# Side-chain changes in a minibinder against the nucleoid-associated protein CYB_2894

Target, CYB_2894 from *Synechococcus* sp.: MTRGFGPFGKIQEALKKAQEVRDGAQRLQKELEEMEIVGEAGNGLVKVTVNGNQEPLKVSLDPQVLQESVDVVEDLLLTAMVNAYTQSAETMRKRMEELTGNISLPGLGLG

Starting minibinder, 89 residues: NSSDEGKTTEEFEEAVETTNPILFVAILGAIYMIKRGATPAAVKAELRKMLQEQPYSPGEIEQLMDYLNRVVDDLAEMEAVERARRANN

The two are predicted to dock like this:
Amino acid sequence: MTRGFGPFGKIQEALKKAQEVRDGAQRLQKELEEMEIVGEAGNGLVKVTVNGNQEPLKVSLDPQVLQESVDVVEDLLLTAMVNAYTQSAETMRKRMEELTGNISLPGLGLG
Amino acid sequence: NSSDEGKTTEEFEEAVETTNPILFVAILGAIYMIKRGATPAAVKAELRKMLQEQPYSPGEIEQLMDYLNRVVDDLAEMEAVERARRANN
């Protein structure tokens, strides 16, 4: 009697493919990490760059934007951040949907 | 607790059929969390929480976590080695 004939045997059969699944997850993670996704505001005067894992990489301000009030700079920065993170999240969602369907990524709430 | 004995055969079979996508998401989430500095213990806790939201019995969760715990430890070691290499270059 092998483990493949009870309820736990079906989990063990799925786990036999887990190494291929792990390899695919690691390749996707590397691809996402290497991306640069730029969100812009103020006609390009404010740029925020994140990668495909929604990690912030860079903030770029054209000095001309510093002629504006602090409130305007803050609004432009927030807009660029929202654009960058939205694009990054959509990229990950599309790749996840292609590979697994609509299963949510764990750990997004860890902070 | 005997809550896992209340599951129907259909619910169990569905859980087995979806396990590969769940393992993919679990492993990708583990990589994500580790690269952002989560401890192996925190990662393992999050993965268990995710599995508890699926139609798995406690025994099935332990079977899956036995595999995932080893994956998390491997990934954390790989990350520690990579960070050391980058710090030296």
């Amino acid at each position: 009697m092998t483990r493949g004939f009870g309820p736990f045997g079906k989990i063990q059969e799925a786990l036999k493919k887990a190494q291929e699944v792990r390899d695919g997850a690691q390749r996707l993670q590397k691809e996402l990490e290497e991306m640069e996704i730029v969100g812009e505001a103020g006609n390009g005067l404010v740029k925020v760059t994140v990668n495909g894992n929604q990690e912030p990489l860079k903030v770029s301000l054209d000095p001309q934007v510093l002629q504006e009030s602090v409130d305007v700079v803050e609004d432009l920065l927030l807009t660029a951040m929202v654009n960058a993170y939205t694009q990054s999240a959509e990229t990950m969602r599309k790749r996840m949907e292609e590979l697994t369907g609509n299963i949510s990524l764990p750990g997004l709430g860890l902070g | 607790n005997s809550s896992d004995e209340g599951k129907t055969t259909e619910e169990f079979e569905e859980a087995v059929e979806t396990t590969n996508p769940i393992l993919f998401v679990a492993i990708l989430g583990a990589i994500y969390m580790i690269k952002r500095g989560a401890t192996p213990a925190a990662v393992k806790a999050e993965l268990r929480k995710m599995l508890q939201e699926q139609p798995y019995s406690p025994g099935e969760i332990e079977q899956l976590m036995d595999y995932l715990n080893r994956v998390v430890d491997d990934l954390a070691e790989m990350e520690a080695v990579e960070r050391a290499r980058r710090a030296n270059n």

The site comprises a helical stretch of the target from K10 to E33, another bearing M96, L99 and T100, and neighbouring loops, notably I103 to L110. Binder helix 1 lies against both helical stretches and that loop, helix 2 meets the loop, and helix 3 follows the target from F8 to R22.

All structures and binding effects described here are computed, and would need testing by experiment. Each trial changes the binder and is compared with the best design so far, called the reference.

## Trial 1: F24->L

Judged against the reference, the F24->L variant has a looser predicted hold on the target. Binder F24 rests against target V21, A25, L28, L99 and T100, bridging the two helical stretches. Leucine loses target L28 and T100, which suggests that it fills this largely nonpolar space less completely than the ring. F24 stays.

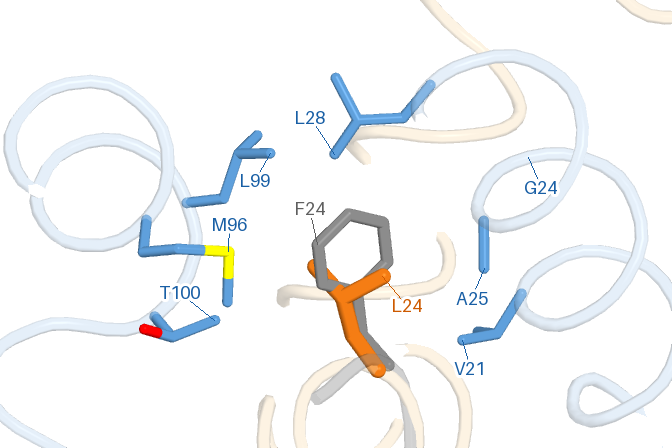
F24->L, with the old side chain in gray, the new in orange, and target residues including V21, L28 and T100 in blue. Only one of the repeated predictions is pictured each time, with dashes for its possible hydrogen bonds; the text follows the consensus of the predictions, so the two can differ.

## Trial 2: F12->Y and D74->H

With F12->Y and D74->H, the modelled interaction is severely undermined. Binder F12 has no steady target partner in the reference, whereas D74 forms a salt bridge with target R22. The variant cannot be placed reliably on the target. Loss of the charge pair is a plausible cause, but the two changes are not tested apart, and both are dropped.

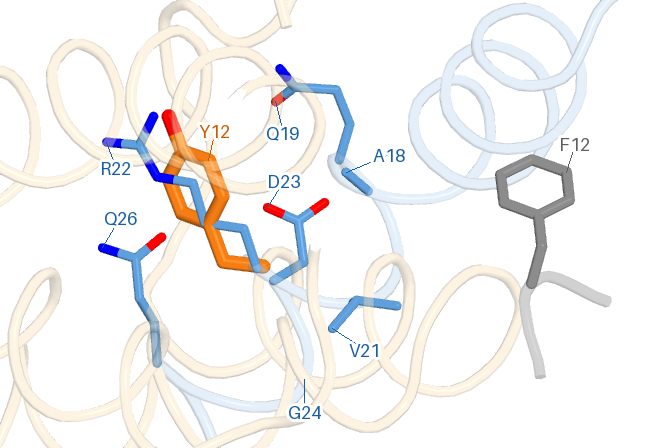
F12->Y, with the variant laid onto the reference pose and target V21, R22 and Q26 among the residues drawn.

## Trial 3: E13->P and F24->K

By the model's reckoning, the variant with E13->P and F24->K is a far weaker binder than the reference. No dependable pose emerges. Binder E13 makes no lasting target contact, but proline could disrupt helix 1, while lysine brings a charge to where F24 meets target V21, L28 and L99. Either could be responsible, and neither is kept.

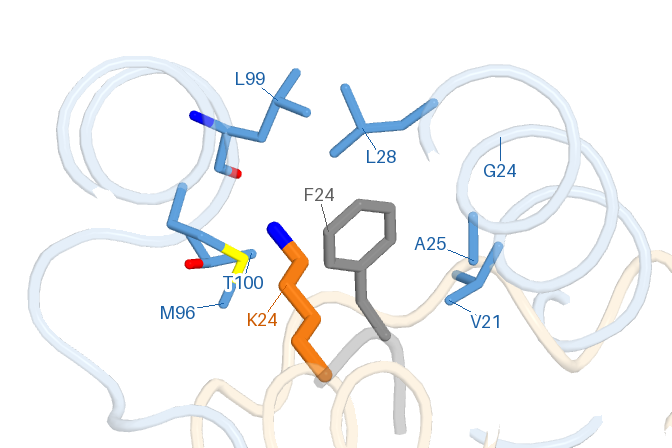
F24->K, laid onto the reference pose beside target V21, L28 and L99.

## Trial 4: F24->M and E46->D

The predicted hold of the F24->M and E46->D variant is neither firmer nor looser than that of the reference. Methionine touches target V21, G24 and A25 but loses L28, L99 and T100, and the shorter aspartate gives up target L110. The pose also shifts, bringing binder F12 and V16 against target E13, and binder A15 against target K10. These gains may offset the losses. The reference stands.

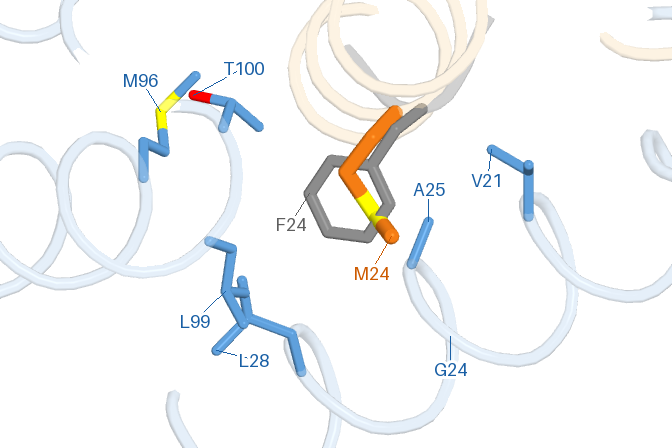
F24->M among target V21, G24, A25 and L99.

## Trial 5: I31->T

Owing to I31->T, the computed interaction is undermined. Binder I31 lies across target A25, Q26 and Q29, whereas threonine reaches only Q29. The smaller, more polar side chain probably covers this helix face less well, and gains elsewhere, including a hydrogen bond from binder Y32 to target Q54, do not compensate. I31 is retained.

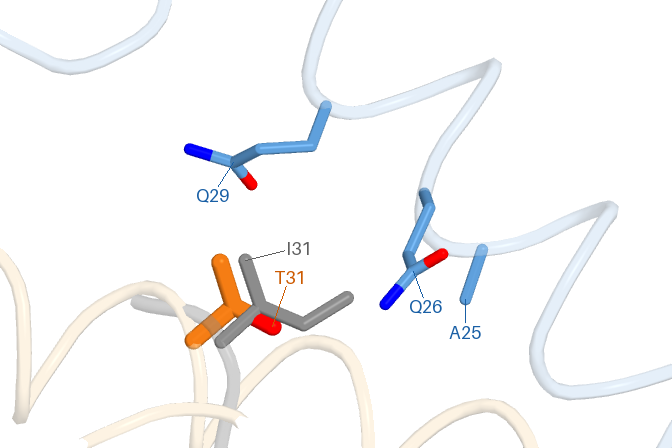
I31->T against target A25, Q26 and Q29.

## Trial 6: L64->K

The L64->K variant is predicted to bind far more weakly than the reference. Binder L64, on helix 3, makes a hydrophobic contact with target I11, and the lysine variant has no trustworthy pose. The cost of burying a charge at this contact is a likely explanation. The change is discarded.

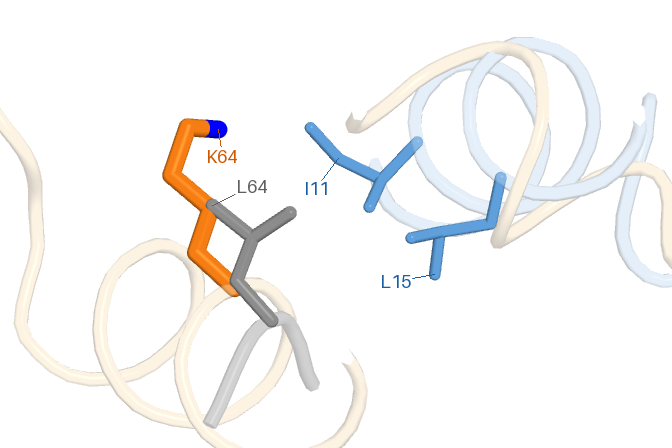
L64->K, laid onto the reference pose near target I11 and L15.

## Trial 7: L28->W

Set against the reference, the L28->W variant's modelled hold is about as firm. Binder L28 sits among target A25, L28, Q29, M96 and L105. Tryptophan keeps these neighbours and extends to target L32 and M92, while binder E13 gains a salt bridge with target R95 and binder I27 leaves target A25. The pocket appears to accept a large ring, though the contacts do not explain the lack of benefit. Leucine stays.

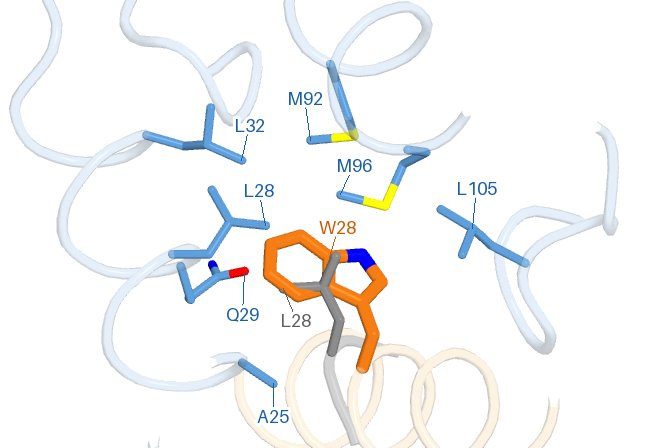
L28->W among target L28, L32, M92 and M96.

## Trial 8: G29->A

G29->A undermines the predicted interaction. Binder G29, in helix 1, only grazes target L105 and P106. Alanine meets target L108, and binder V25 gains target L105, but binder M50 loses target P106. Even a methyl group may be enough to disturb how the target loop settles here, so glycine remains.

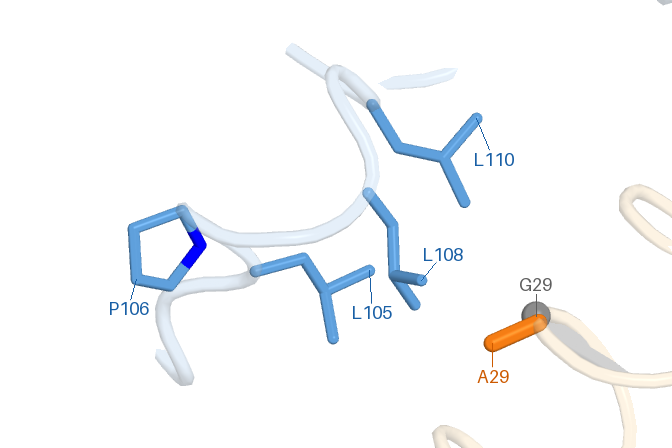
G29->A beside target L105, P106, L108 and L110.

## Trial 9: T18->I and T39->S

As modelled, the variant with T18->I and T39->S is about as good a binder as the reference. Neither binder position, 18 in helix 1 or 39 in a loop, steadily touches the target before or after, which probably explains the tolerance. Neither change is carried forward.

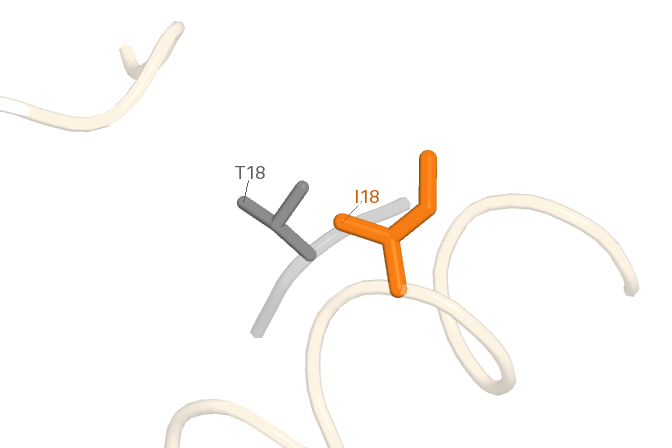
T18->I, with no target residue near enough to be drawn.

## Trial 10: Y67->M

Compared with the reference, the Y67->M variant is expected to hold the target far more loosely. Binder Y67, on helix 3, lies against target L15 and A18 and hydrogen-bonds to the backbone of A18. Methionine offers neither the ring nor the hydroxyl, and the variant's placement is uncertain. Both features may matter, and tyrosine is kept.

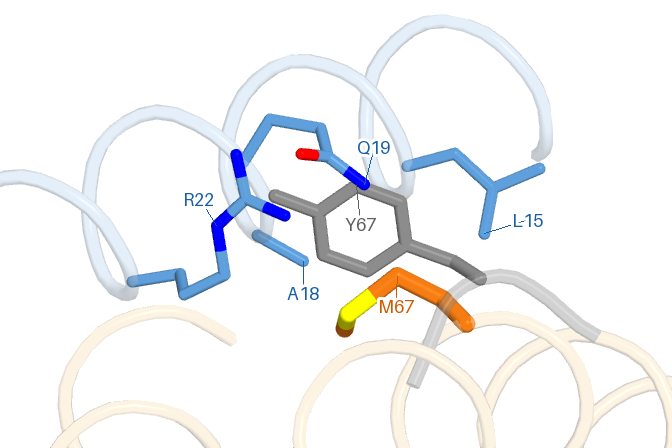
Y67->M near target L15, A18, Q19 and R22.

## Trial 11: Y32->Q and M50->F

Together, Y32->Q and M50->F reinforce the computed interaction. Binder Y32 leans on target N53 and L108, whereas glutamine hydrogen-bonds to target Q29. On helix 2, phenylalanine keeps the contact of M50 with target P106 and adds I103. Binder P21 and Y56 also gain target T100 and I11, respectively. The polar bond, the broader nonpolar packing or both may contribute. This variant becomes the reference.

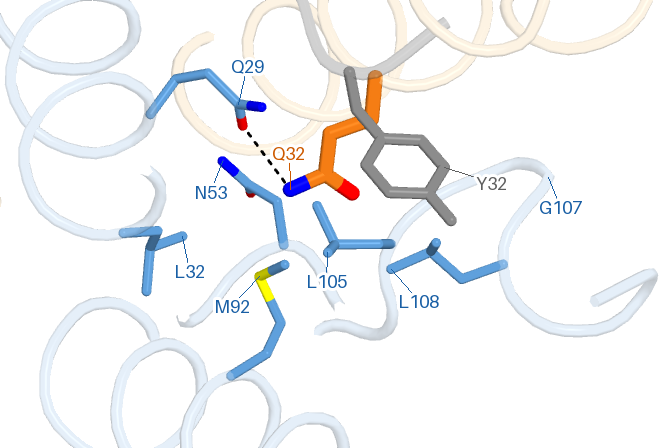
Y32->Q among target Q29, N53 and L108.

## Trial 12: M33->F

By the model's estimate, the M33->F variant binds about as well as the reference. Binder M33, in helix 1, now touches target P106, while phenylalanine merely brushes target L108. A salt bridge appears between binder E60 and target K10, but the ring itself seems to find little surface to cover. M33 stays.

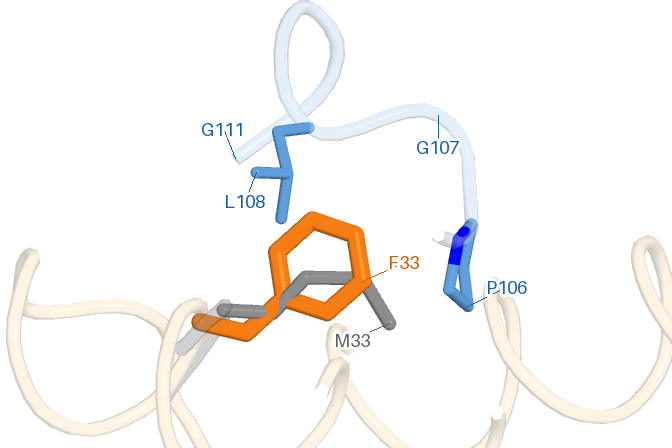
M33->F beside target P106, G107 and L108.

## Trial 13: Q32->W

Judged against the reference, the Q32->W variant's predicted hold is far looser. Tryptophan contacts target N53, M92, L105 and L108, but forfeits the hydrogen bond from binder Q32 to target Q29. This position seems to suit a slim polar side chain better than a bulky ring, a reading consistent with the earlier replacement of tyrosine. Glutamine is retained.

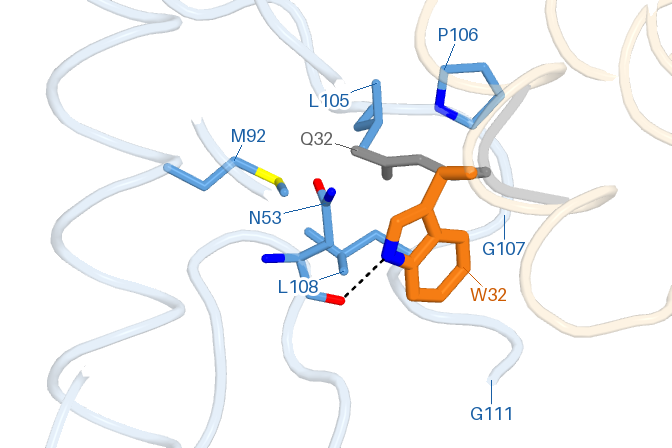
Q32->W among target N53, M92, L105 and L108.

## Trial 14: P21->K

With P21->K, the modelled interaction is reinforced. Binder P21 touches target T100 and I103, and lysine keeps only T100, so the local contacts do not explain the gain. Elsewhere, binder F12 settles against target G9, K10 and E13, while binder L23 and K35 lose packing with target A18 and Q29, respectively. Removing proline may let helix 1 sit more favourably. K21 joins the reference.

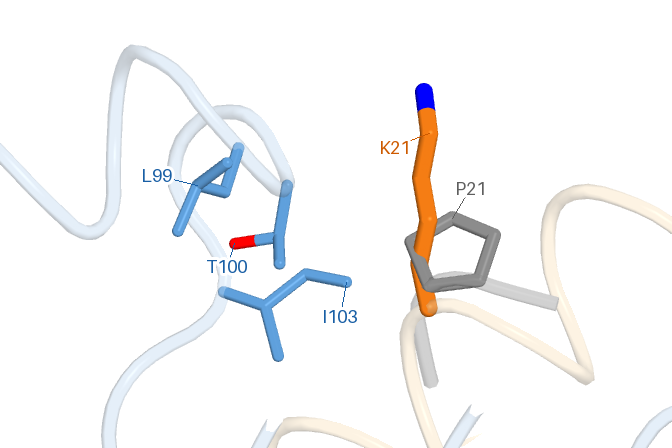
P21->K near target L99, T100 and I103.

## Trial 15: L28->F

The L28->F variant is computed to be a stronger binder than the reference. Phenylalanine keeps target Q29 and M96 and exchanges target A25 and L105 for L28, L32 and M92. Binder N20 also gains a hydrogen bond to the backbone of target A14. Tryptophan reaches the same hydrophobic residues without benefit, so shape may matter more than bulk, although the two rings are tested in different references. F28 is carried forward.

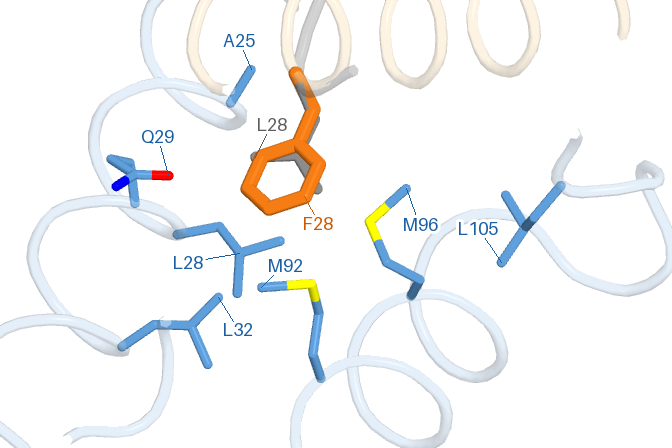
L28->F among target L28, Q29, L32, M92 and M96.

## Trial 16: N20->E and D74->E

The expected hold of the N20->E and D74->E variant is much the same as the reference's. Binder E20 still touches target A14 but loses the backbone hydrogen bond and the contact with target V21. Binder E74 preserves the salt bridge with target R22, suggesting that either acid serves. Neither change is adopted.

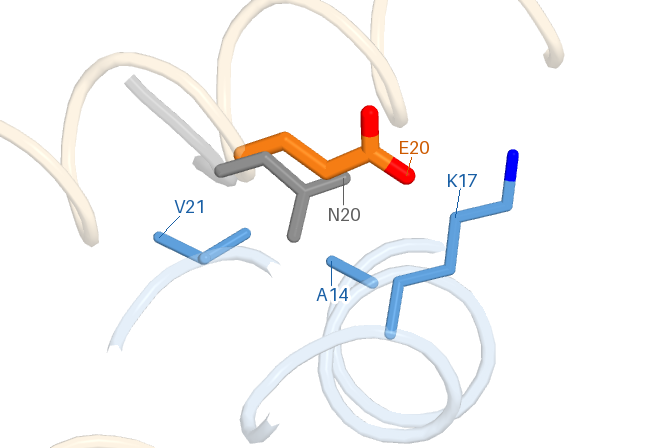
N20->E beside target A14, K17 and V21.

## The design with P21->K, L28->F, Y32->Q and M50->F

The best design overall is that of trial 15, which is predicted to bind far better than the start.

Final sequence: NSSDEGKTTEEFEEAVETTNKILFVAIFGAIQMIKRGATPAAVKAELRKFLQEQPYSPGEIEQLMDYLNRVVDDLAEMEAVERARRANN

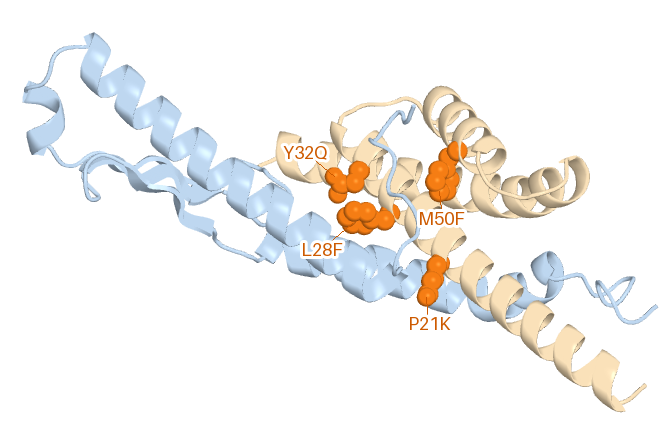
The final complex, with the target in pale blue, the binder in pale orange and the side chains that differ from the start as orange spheres.

The predictions favour a binder whose helix 1 presents a hydrophobic face to the target's helices, with phenylalanine at positions 24 and 28 and isoleucine at 31. Around this face they favour glycine at 29, lysine over proline at 21, and glutamine at 32 bonding to target Q29, adopted together with phenylalanine at 50 against target P106. On helix 3 they favour leucine at 64 against target I11, tyrosine at 67 against target L15 and A18, and probably an acid at 74 opposite target R22.

They disfavour lysine at binder position 64 and probably at 24, leucine at 24, alanine at 29, threonine at 31, tryptophan at 32 and methionine at 67. Extra bulk alone is not predicted to help: a larger side chain seems useful only where its shape and chemistry suit the surface it meets.